The target is a universal stress protein from Rubrobacter, or possibly one domain of it. The site pairs a hydrophobic loop with a helical face of aromatic, small and charged side chains, beside a strand.

Target sequence: MSGRILAAVDGSGEADAAAGVAAEISAATGSELHVAFALPTDPIAPFPFTREEWAAQNDRARRAARQFVDEKAAELEAAGVTLKDAHLVLGEPQKEIVRLGEELDAGLVVVGSRGLGGLARALTGSVSEAVVRHAHCPVLVVRERGRGRGTGGEEVGEKSGTMPVGG

The starting design, an 83-residue minibinder: MTEAEQIIFILEQLAEKAKRLAKKYNKEEEIKEHTKEIDALIEEYRKNPSKELLEAIKPQILEANFIIFMLRMKGYYEQGKQQ

The two are predicted to dock like this:
């Protein structure tokens, strides 16, 4: 691994679990921990809004999201997590997370199994599937702890870094 | 279909999306005045399409969408933290 871990979070339970697992790996390996808060936006103005009106709305959303990200990063650090940086990515989460992982030269990307735009009943969301398919480094997909399946915690021990969706 | 009819269709779809999301998050009261004004203005636009009415509707839709954005972002984190 290149010594950098990127954890993608979106406020879901699975994404919070992903940040927790990434923090444990960072502490155990001495790797830098980066978190990315990915929030979907659409830069193309829908009719009948102008480009300028839509850009102003996106700027407003970006400012609110930046403040929220700063608050959550502070909460993680208060809980004992050592962060190198907390990134805000807006747009298509699957593309932005992959791009950020490449920019950081991350050795591991950690994502939750659903939260980033996934279907409520799906085991793997469209964002995590796309990240697994397109990332240049290993991807760890984390499911929320305590979910009763009757099989125990097999997620890491047998199929590390690879998910069933064949990406 | 006329331009006015296309605009009404789009505005109604945007307003309905905001109402549905607000109901999902139990936050209907927070956007109620915006959605009520949107509905009233769309009805006036349907009767007599004008640029002035369109320019009045658009900010109300943008504000409703921003409230929903904030609720999605904060609702998941705040609910999980407070439970």
């Amino acid at each position: 691994m290149s010594g950098r871990i990127l954890a993608a979070v979106d406020g879901s339970g699975e994404a919070d679990a992903a940040a927790g697992v990434a923090a444990e790996i960072s502490a155990a390996t001495g790797s830098e921990l980066h978190v990315a808060f990915a929030l979907p936006t659409d830069p193309i103005a829908p009719f009948p809004f102008t480009r300028e009106e839509w850009a102003a709305q996106n700027d407003r959303a970006r400012r609110a999201a930046r403040q929220f990200v700063d608050e959550k990063a502070a909460e993680l650090e208060a809980a004992g997590v050592t962060l190198k940086d907390a990134h805000l990515v807006l747009g298509e989460p699957q593309k932005e997370i992959v791009r950020l992982g490449e920019e950081l030269d991350a050795g591991l990307v950690v994502v939750g199994s659903r939260g980033l735009g996934g279907l409520a009943r799906a085991l793997t969301g469209s964002v995590s599937e796309a990240v697994v398919r397109h990332a240049h480094c290993p991807v760890l997909v984390v499911r929320e702890r305590g979910r009763g399946r009757g099989t125990g915690g097999e997620e890491v021990g047998e199929k590390s870094g690879t998910m069933p969706v064949g990406g | 279909m006329t331009e006015a009819e296309q605009i009404i269709f789009i505005l109604e779809q945007l307003a309905e999306k905001a109402k549905r999301l607000a109901k999902k998050y139990n936050k209907e009261e927070e956007i109620k005045e915006h959605t009520k004004e949107i509905d009233a203005l769309i009805e006036e636009y349907r009767k007599n399409p004008s640029k002035e009415l369109l320019e009045a509707i658009k900010p109300q839709i943008l504000e409703a969408n921003f409230i929903i954005f904030m609720l999605r972002m904060k609702g998941y984190y705040e609910q999980g933290k407070q439970q």

Every structure and every gain or loss in binding here is computed, not measured.

At the start, the binder's first helix lays Ile7 and Ile10 against target loop residue Phe47. Its third helix supplies the rest, from Ile61 and Leu62 on target Phe49 to Met73 and Tyr77 on target Phe68. Each trial alters the working design, meaning the best one so far. Residues belong to the binder unless marked as the target's.

## Trial 1: positions 7, 66 and 74

With p.Ile7Leu, p.Phe66Tyr and p.Lys74Pro, predicted affinity decreases. Position 7 loses target Phe47, and position 66 loses target Ala64. Pro74 reaches target Gly11, but proline cannot donate a backbone hydrogen bond and may disturb the third helix.

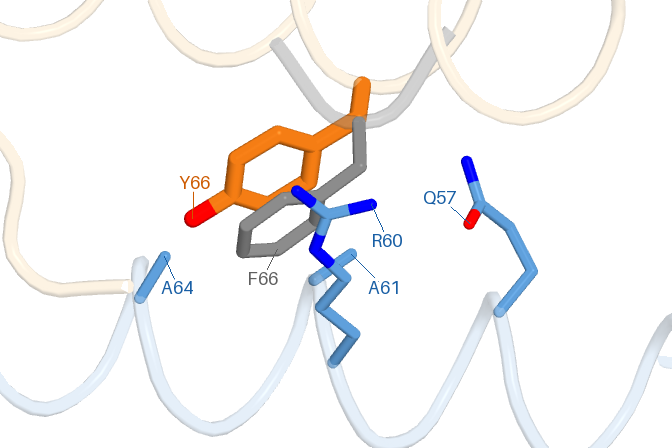
The p.Phe66Tyr change, with the old side chain gray, the new one orange, and target Gln57, Arg60, Ala61 and Ala64 blue. These views use one predicted model apiece and draw its polar contacts as dashes; the discussion ignores those that don't recur across predictions.

## Trial 2: positions 61 and 66

Pairing p.Ile61Thr with p.Phe66Met is expected to reduce affinity. Thr61 still meets target Phe49, though with less hydrophobic surface to offer. Met66 trades target Ala64 for Gln57 and Ala61, and its flexible chain may cover this face less well than a ring.

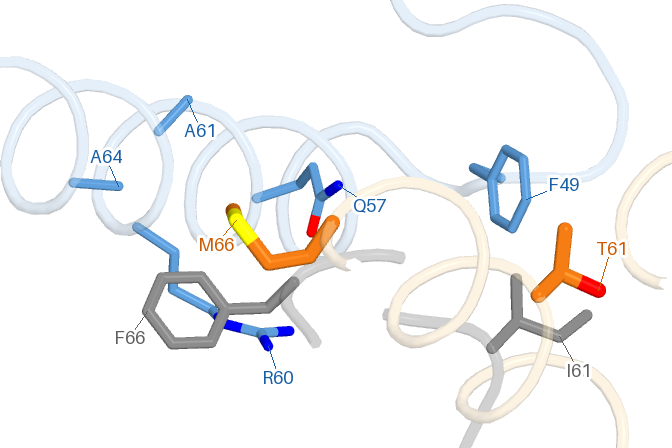
Changes p.Phe66Met and p.Ile61Thr with target Phe49, Gln57, Arg60 and Ala64.

## Trial 3: positions 55, 63 and 73

Together, p.Glu55Asp, p.Glu63Ala and p.Met73Tyr are predicted to be strongly deleterious. The binder can no longer be placed reliably, so any explanation is tentative. Alanine cannot keep Glu63's salt bridge to target Arg60, and tyrosine may crowd target Ala65 and Phe68, where Met73 fits.

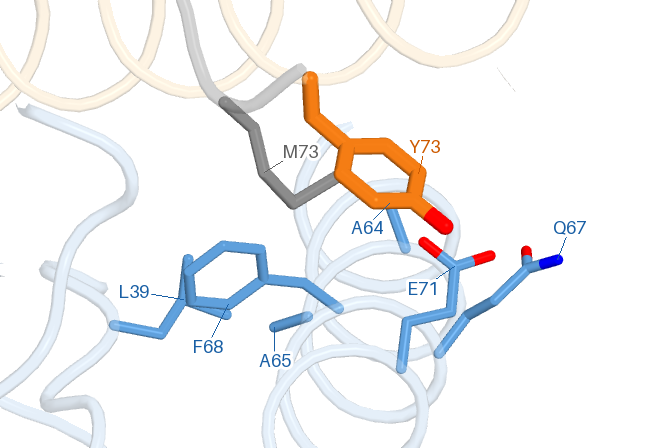
The p.Met73Tyr change among target Leu39, Ala65 and Phe68.

## Trial 4: positions 63, 73 and 77

After p.Glu63Leu, p.Met73Ile and p.Tyr77Asn, predicted affinity decreases sharply, and the binding geometry is uncertain. The charge facing target Arg60 is gone again, as is the ring resting on target Phe68 and Lys72. Either loss could matter.

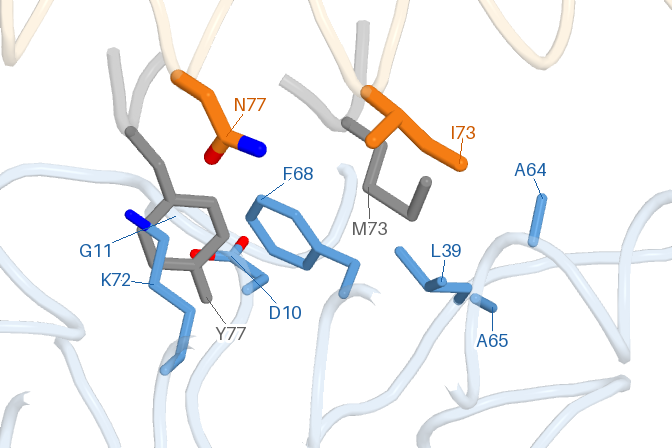
Changes p.Tyr77Asn and p.Met73Ile, overlaid on the earlier pose, near target Phe68 and Lys72.

## Trial 5: positions 11 and 58

Combining p.Leu11Phe and p.Lys58Tyr is expected to reduce affinity greatly. Leu11 has no lasting target contact, and Lys58 only grazes target Pro48 and Phe49. With no trustworthy model of the new complex, contacts leave the drop unexplained.

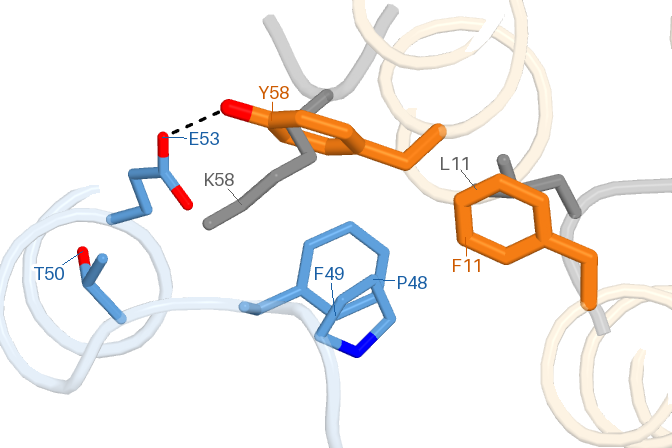
Changes p.Lys58Tyr and p.Leu11Phe with target Pro48, Phe49 and Glu53.

## Trial 6: positions 7 and 11

The pair p.Ile7Thr and p.Leu11Met is predicted to be neutral and is not kept. Thr7 gives up Ile7's packing against target Phe47 and Pro48, merely brushing the former, while Met11 stays off the interface. A large hydrophobic side chain seems dispensable at position 7.

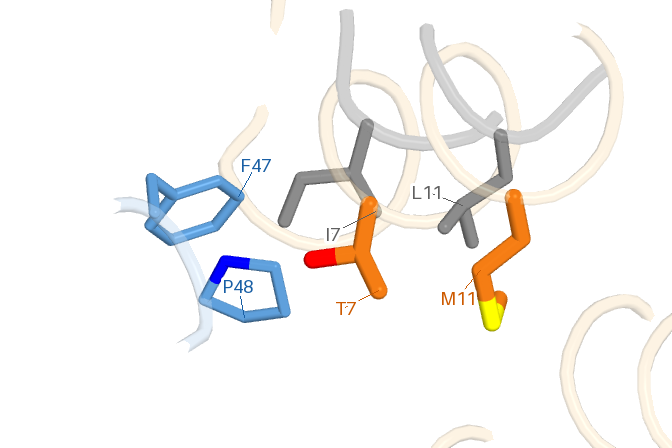
Changes p.Ile7Thr and p.Leu11Met with target Phe47 and Pro48.

## Trial 7: positions 58 and 65

With p.Lys58Phe and p.Asn65Gln, predicted affinity decreases steeply, and no dependable arrangement emerges. Both original residues make only glancing contacts, Asn65 with target Gln57, so the cause is unclear.

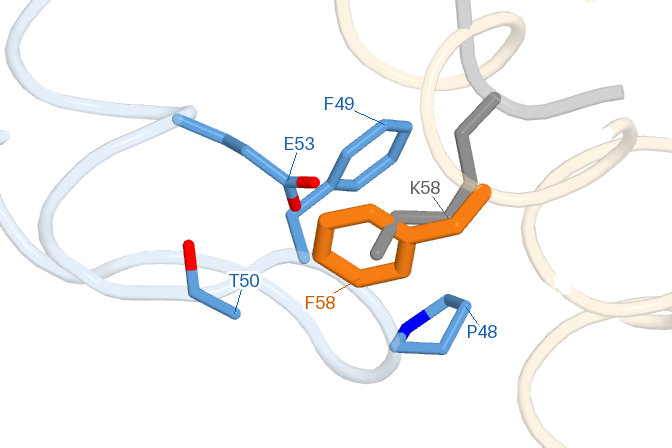
The p.Lys58Phe change, overlaid on the earlier pose, beside target Pro48, Phe49 and Glu53.

## Trial 8: positions 58 and 63

Changes p.Lys58Glu and p.Glu63Leu are predicted to be highly deleterious, leaving the binder's placement in doubt. Leucine cannot form a salt bridge with target Arg60, and a negative charge at 58 might repel nearby target Glu53.

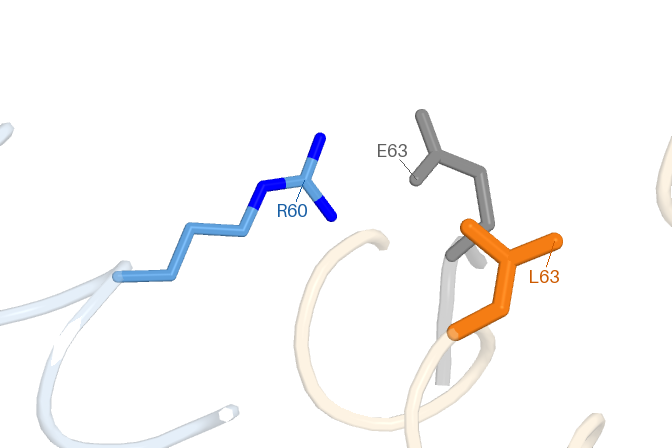
The p.Glu63Leu change, overlaid on the earlier pose, with target Arg60.

## Trial 9: positions 3, 77 and 81

Under p.Glu3Gln, p.Tyr77Phe and p.Lys81Arg, predicted affinity holds about level. As the binder shifts, Phe77 keeps target Phe68 and exchanges target Lys72 for Phe37, apparently an even trade. Positions 3 and 81 remain peripheral. The starting sequence is still the working design.

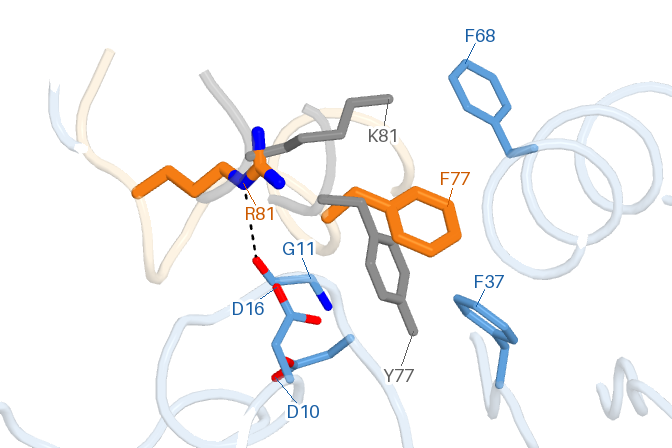
Changes p.Tyr77Phe and p.Lys81Arg with target Phe37 and Phe68, the old binder overlaid on the new pose.

## Trial 10: positions 73, 74 and 76

Together, p.Met73Leu, p.Lys74Tyr and p.Tyr76Arg are expected to enhance affinity, and all three enter the working design. Leu73 nestles against target Phe37 and Phe68. Where Lys74 had no stable partner, Tyr74 lies against target Phe68 and Glu71, hydrogen bonding to the former's backbone and to the glutamate. Arg76 meets target Ser12. Tyrosine's ring and hydroxyl plausibly suit this mixed surface, though no single change can be credited.

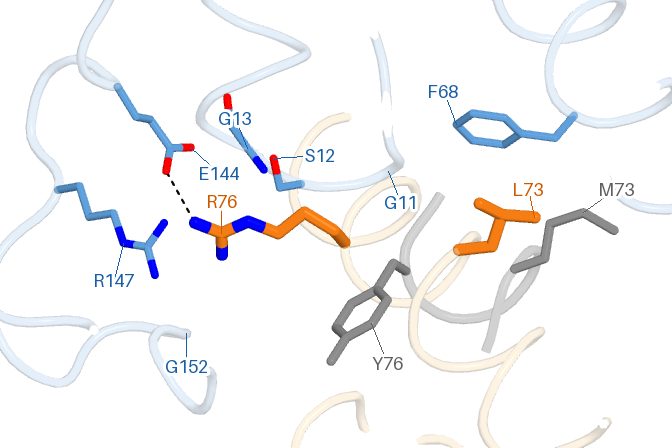
Changes p.Met73Leu and p.Tyr76Arg with target Gly11, Ser12 and Phe68.

## Trial 11: positions 10, 62 and 77

With p.Ile10Tyr, p.Leu62Ile and p.Tyr77Phe, predicted affinity decreases sharply. Position 10 moves from target Phe47 to Pro48, and position 62 loses target Trp54 and its backbone hydrogen bond to target Gln57. Phe77 was tolerated earlier, but Tyr77 now hydrogen bonds to target Glu75, so removing its hydroxyl may cost more.

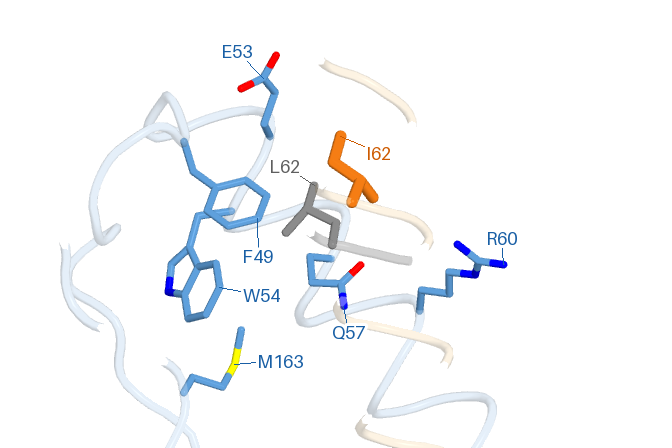
The p.Leu62Ile change among target Phe49, Trp54 and Gln57.

## Trial 12: positions 7, 76 and 83

The set p.Ile7Leu, p.Arg76Lys and p.Gln83Lys is predicted to be neutral and is left behind. New salt bridges join Lys83 to target Glu144 and Lys58 to target Glu53. Lost packing may offset them, as position 7 leaves target Phe47 and Leu62 leaves target Trp54.

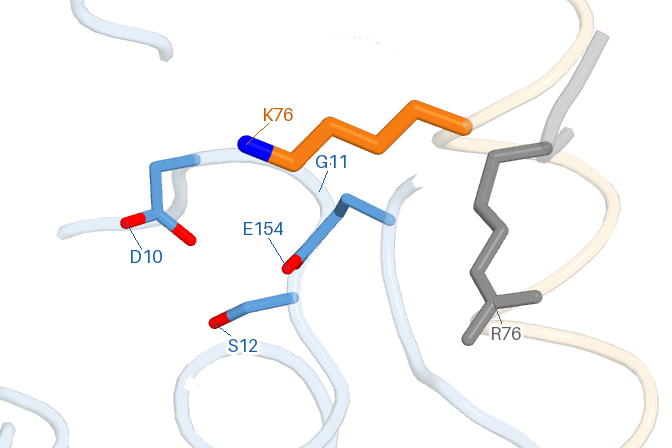
The p.Arg76Lys change near target Asp10, Gly11 and Ser12, the old binder overlaid on the new pose.

## Trial 13: positions 74 and 76

Restoring two starting residues through p.Tyr74Lys and p.Arg76Tyr is expected to reduce affinity. Position 74's hydrogen bonds vanish, and Leu73 slips off target Phe37. Leu73 alone therefore seems insufficient for the full gain of trial 10: Tyr74, Arg76 or both contribute.

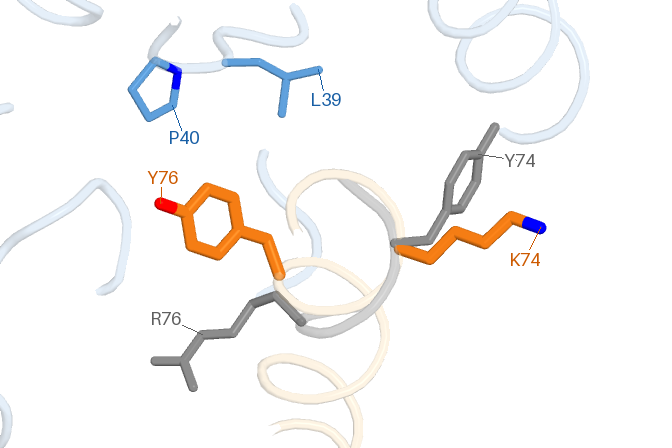
Changes p.Arg76Tyr and p.Tyr74Lys with target Leu39 and Pro40, the old binder overlaid on the new pose.

## Trial 14: positions 6, 58 and 73

Combining p.Gln6Leu, p.Lys58Glu and p.Leu73Phe is predicted to be severely deleterious. The modelled complex is too uncertain to read. Phenylalanine may be too bulky for Leu73's place against target Phe37 and Phe68, and the charge reversal at 58 is again a suspect.

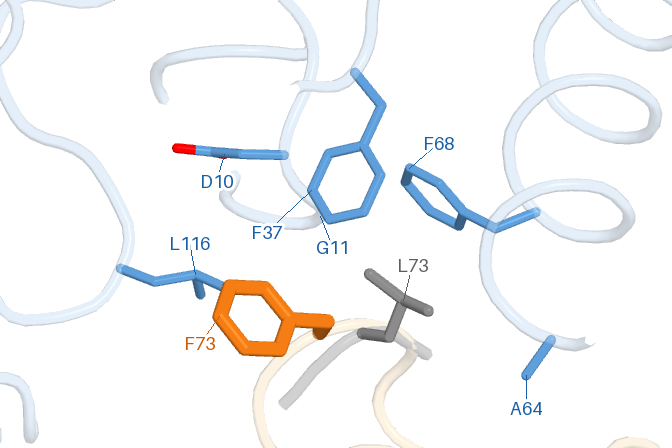
The p.Leu73Phe change, overlaid on the earlier pose, beside target Phe37 and Phe68.

## Trial 15: positions 3, 58 and 62

After p.Glu3Met, p.Lys58Tyr and p.Leu62Asn, predicted affinity decreases. Tyr58 gains hydrogen bonds to target Glu53 and the backbone of target Pro48. However, Asn62 no longer reaches target Trp54, Met3 only skims target Phe47, and Ile7 leaves the loop. The lost packing may outweigh the new bonds.

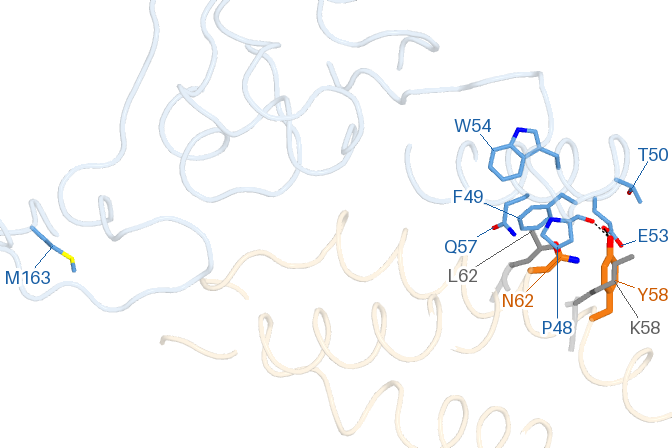
Changes p.Leu62Asn and p.Lys58Tyr with target Pro48, Phe49, Glu53 and Trp54.

## Trial 16: positions 17, 62 and 66

Changes p.Lys17Arg, p.Leu62Ile and p.Phe66Leu are expected to reduce affinity greatly, and the binder finds no convincing position. Lys17 hardly meets the target, so the likelier cause is disturbing Leu62 and Phe66, which together span target Phe49, Trp54, Gln57, Arg60 and Ala64.

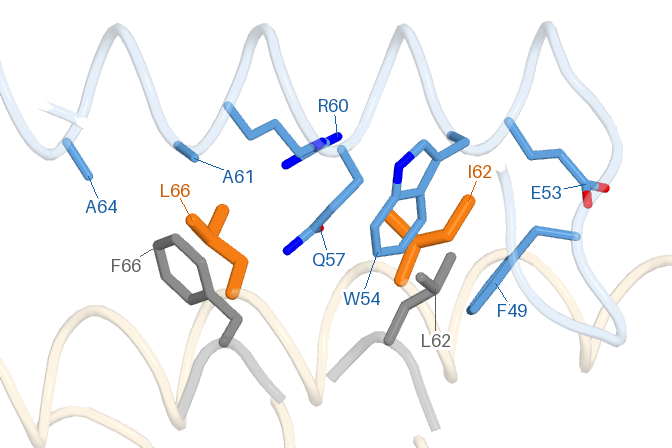
Changes p.Leu62Ile and p.Phe66Leu with target Phe49, Trp54, Arg60 and Ala64.

## Trial 17: positions 10 and 65

With p.Ile10Met and p.Asn65Leu, predicted affinity increases, and both join the working design. Met10 rests on target Pro48 instead of Phe47. Leu65 replaces a loosely engaged polar residue and settles against target Trp54, plausibly burying more of that ring. The shifted binder also gains a salt bridge from Lys81 to target Glu75. Each change's share is unknown.

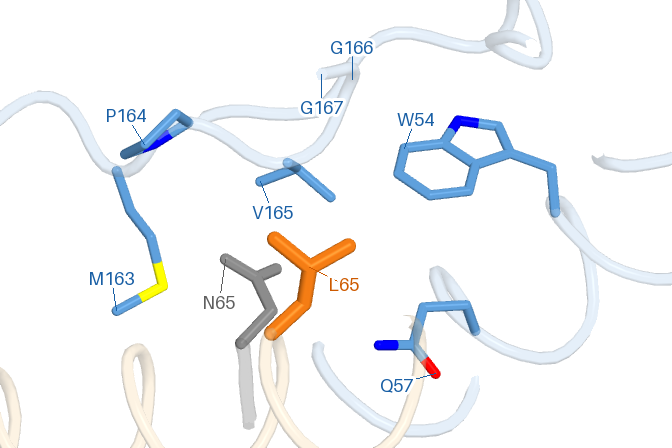
The p.Asn65Leu change with target Trp54, Gln57, Pro164 and Val165.

## Trial 18: positions 6 and 64

The pair p.Gln6Met and p.Ala64Val leaves predicted affinity essentially unchanged and is not adopted. Met6 lies against target Phe47 just as Gln6 does, and neither residue at 64 holds a target contact.

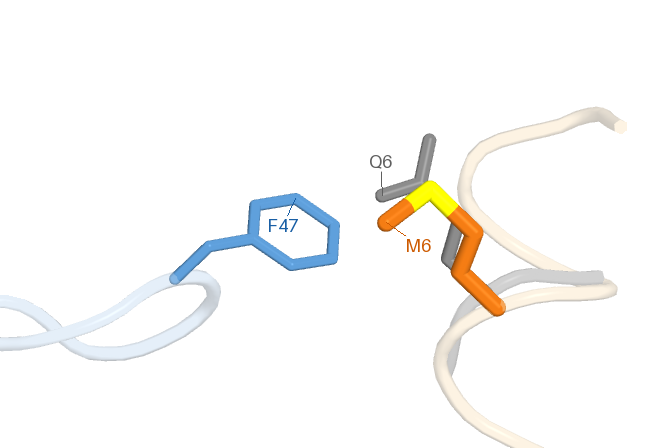
The p.Gln6Met change beside target Phe47.

## The final design and what the target wants

The best design comes from trial 17. It carries p.Ile10Met, p.Asn65Leu, p.Met73Leu, p.Lys74Tyr and p.Tyr76Arg, with a confidently modelled interface and predicted affinity far above that of the start.

Final sequence: MTEAEQIIFMLEQLAEKAKRLAKKYNKEEEIKEHTKEIDALIEEYRKNPSKELLEAIKPQILEALFIIFMLRLYGRYEQGKQQ

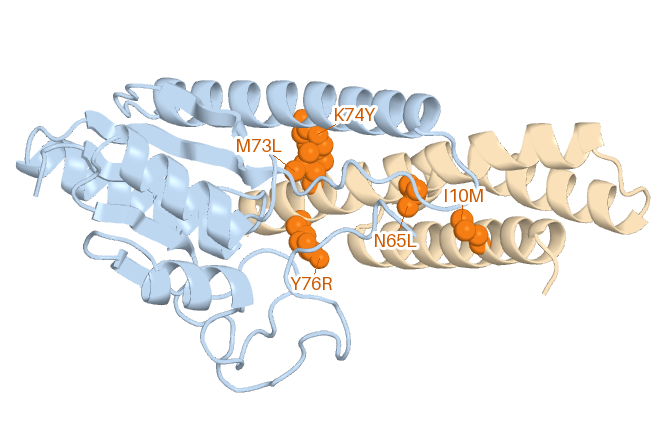
The final complex, with the target pale blue, the binder pale orange and side chains that differ from the start as orange spheres.

The predictions favor a hydrophobic stripe along the third helix: Ile61 and Leu62 on target Phe49, Leu62 and Leu65 on target Trp54, Phe66 over target Arg60 and Ala64, and Leu73 against target Phe37 and Phe68. Phe69, never varied, covers target Leu39 and Ala61. Polar partners flank the stripe, with Glu63 pairing with target Arg60, and Tyr74 and Tyr77 hydrogen bonding to target Glu71 and Glu75. The first helix covers target Phe47 and Pro48 and appears more forgiving.

The predictions disfavor removing the acid at 63, replacing Leu62 or Phe66, and putting a ring or isoleucine at 73. Every variant replacing Lys58 also fares worse, despite that residue's modest contacts. These changes always came with others, so treat them as recurring patterns rather than isolated effects.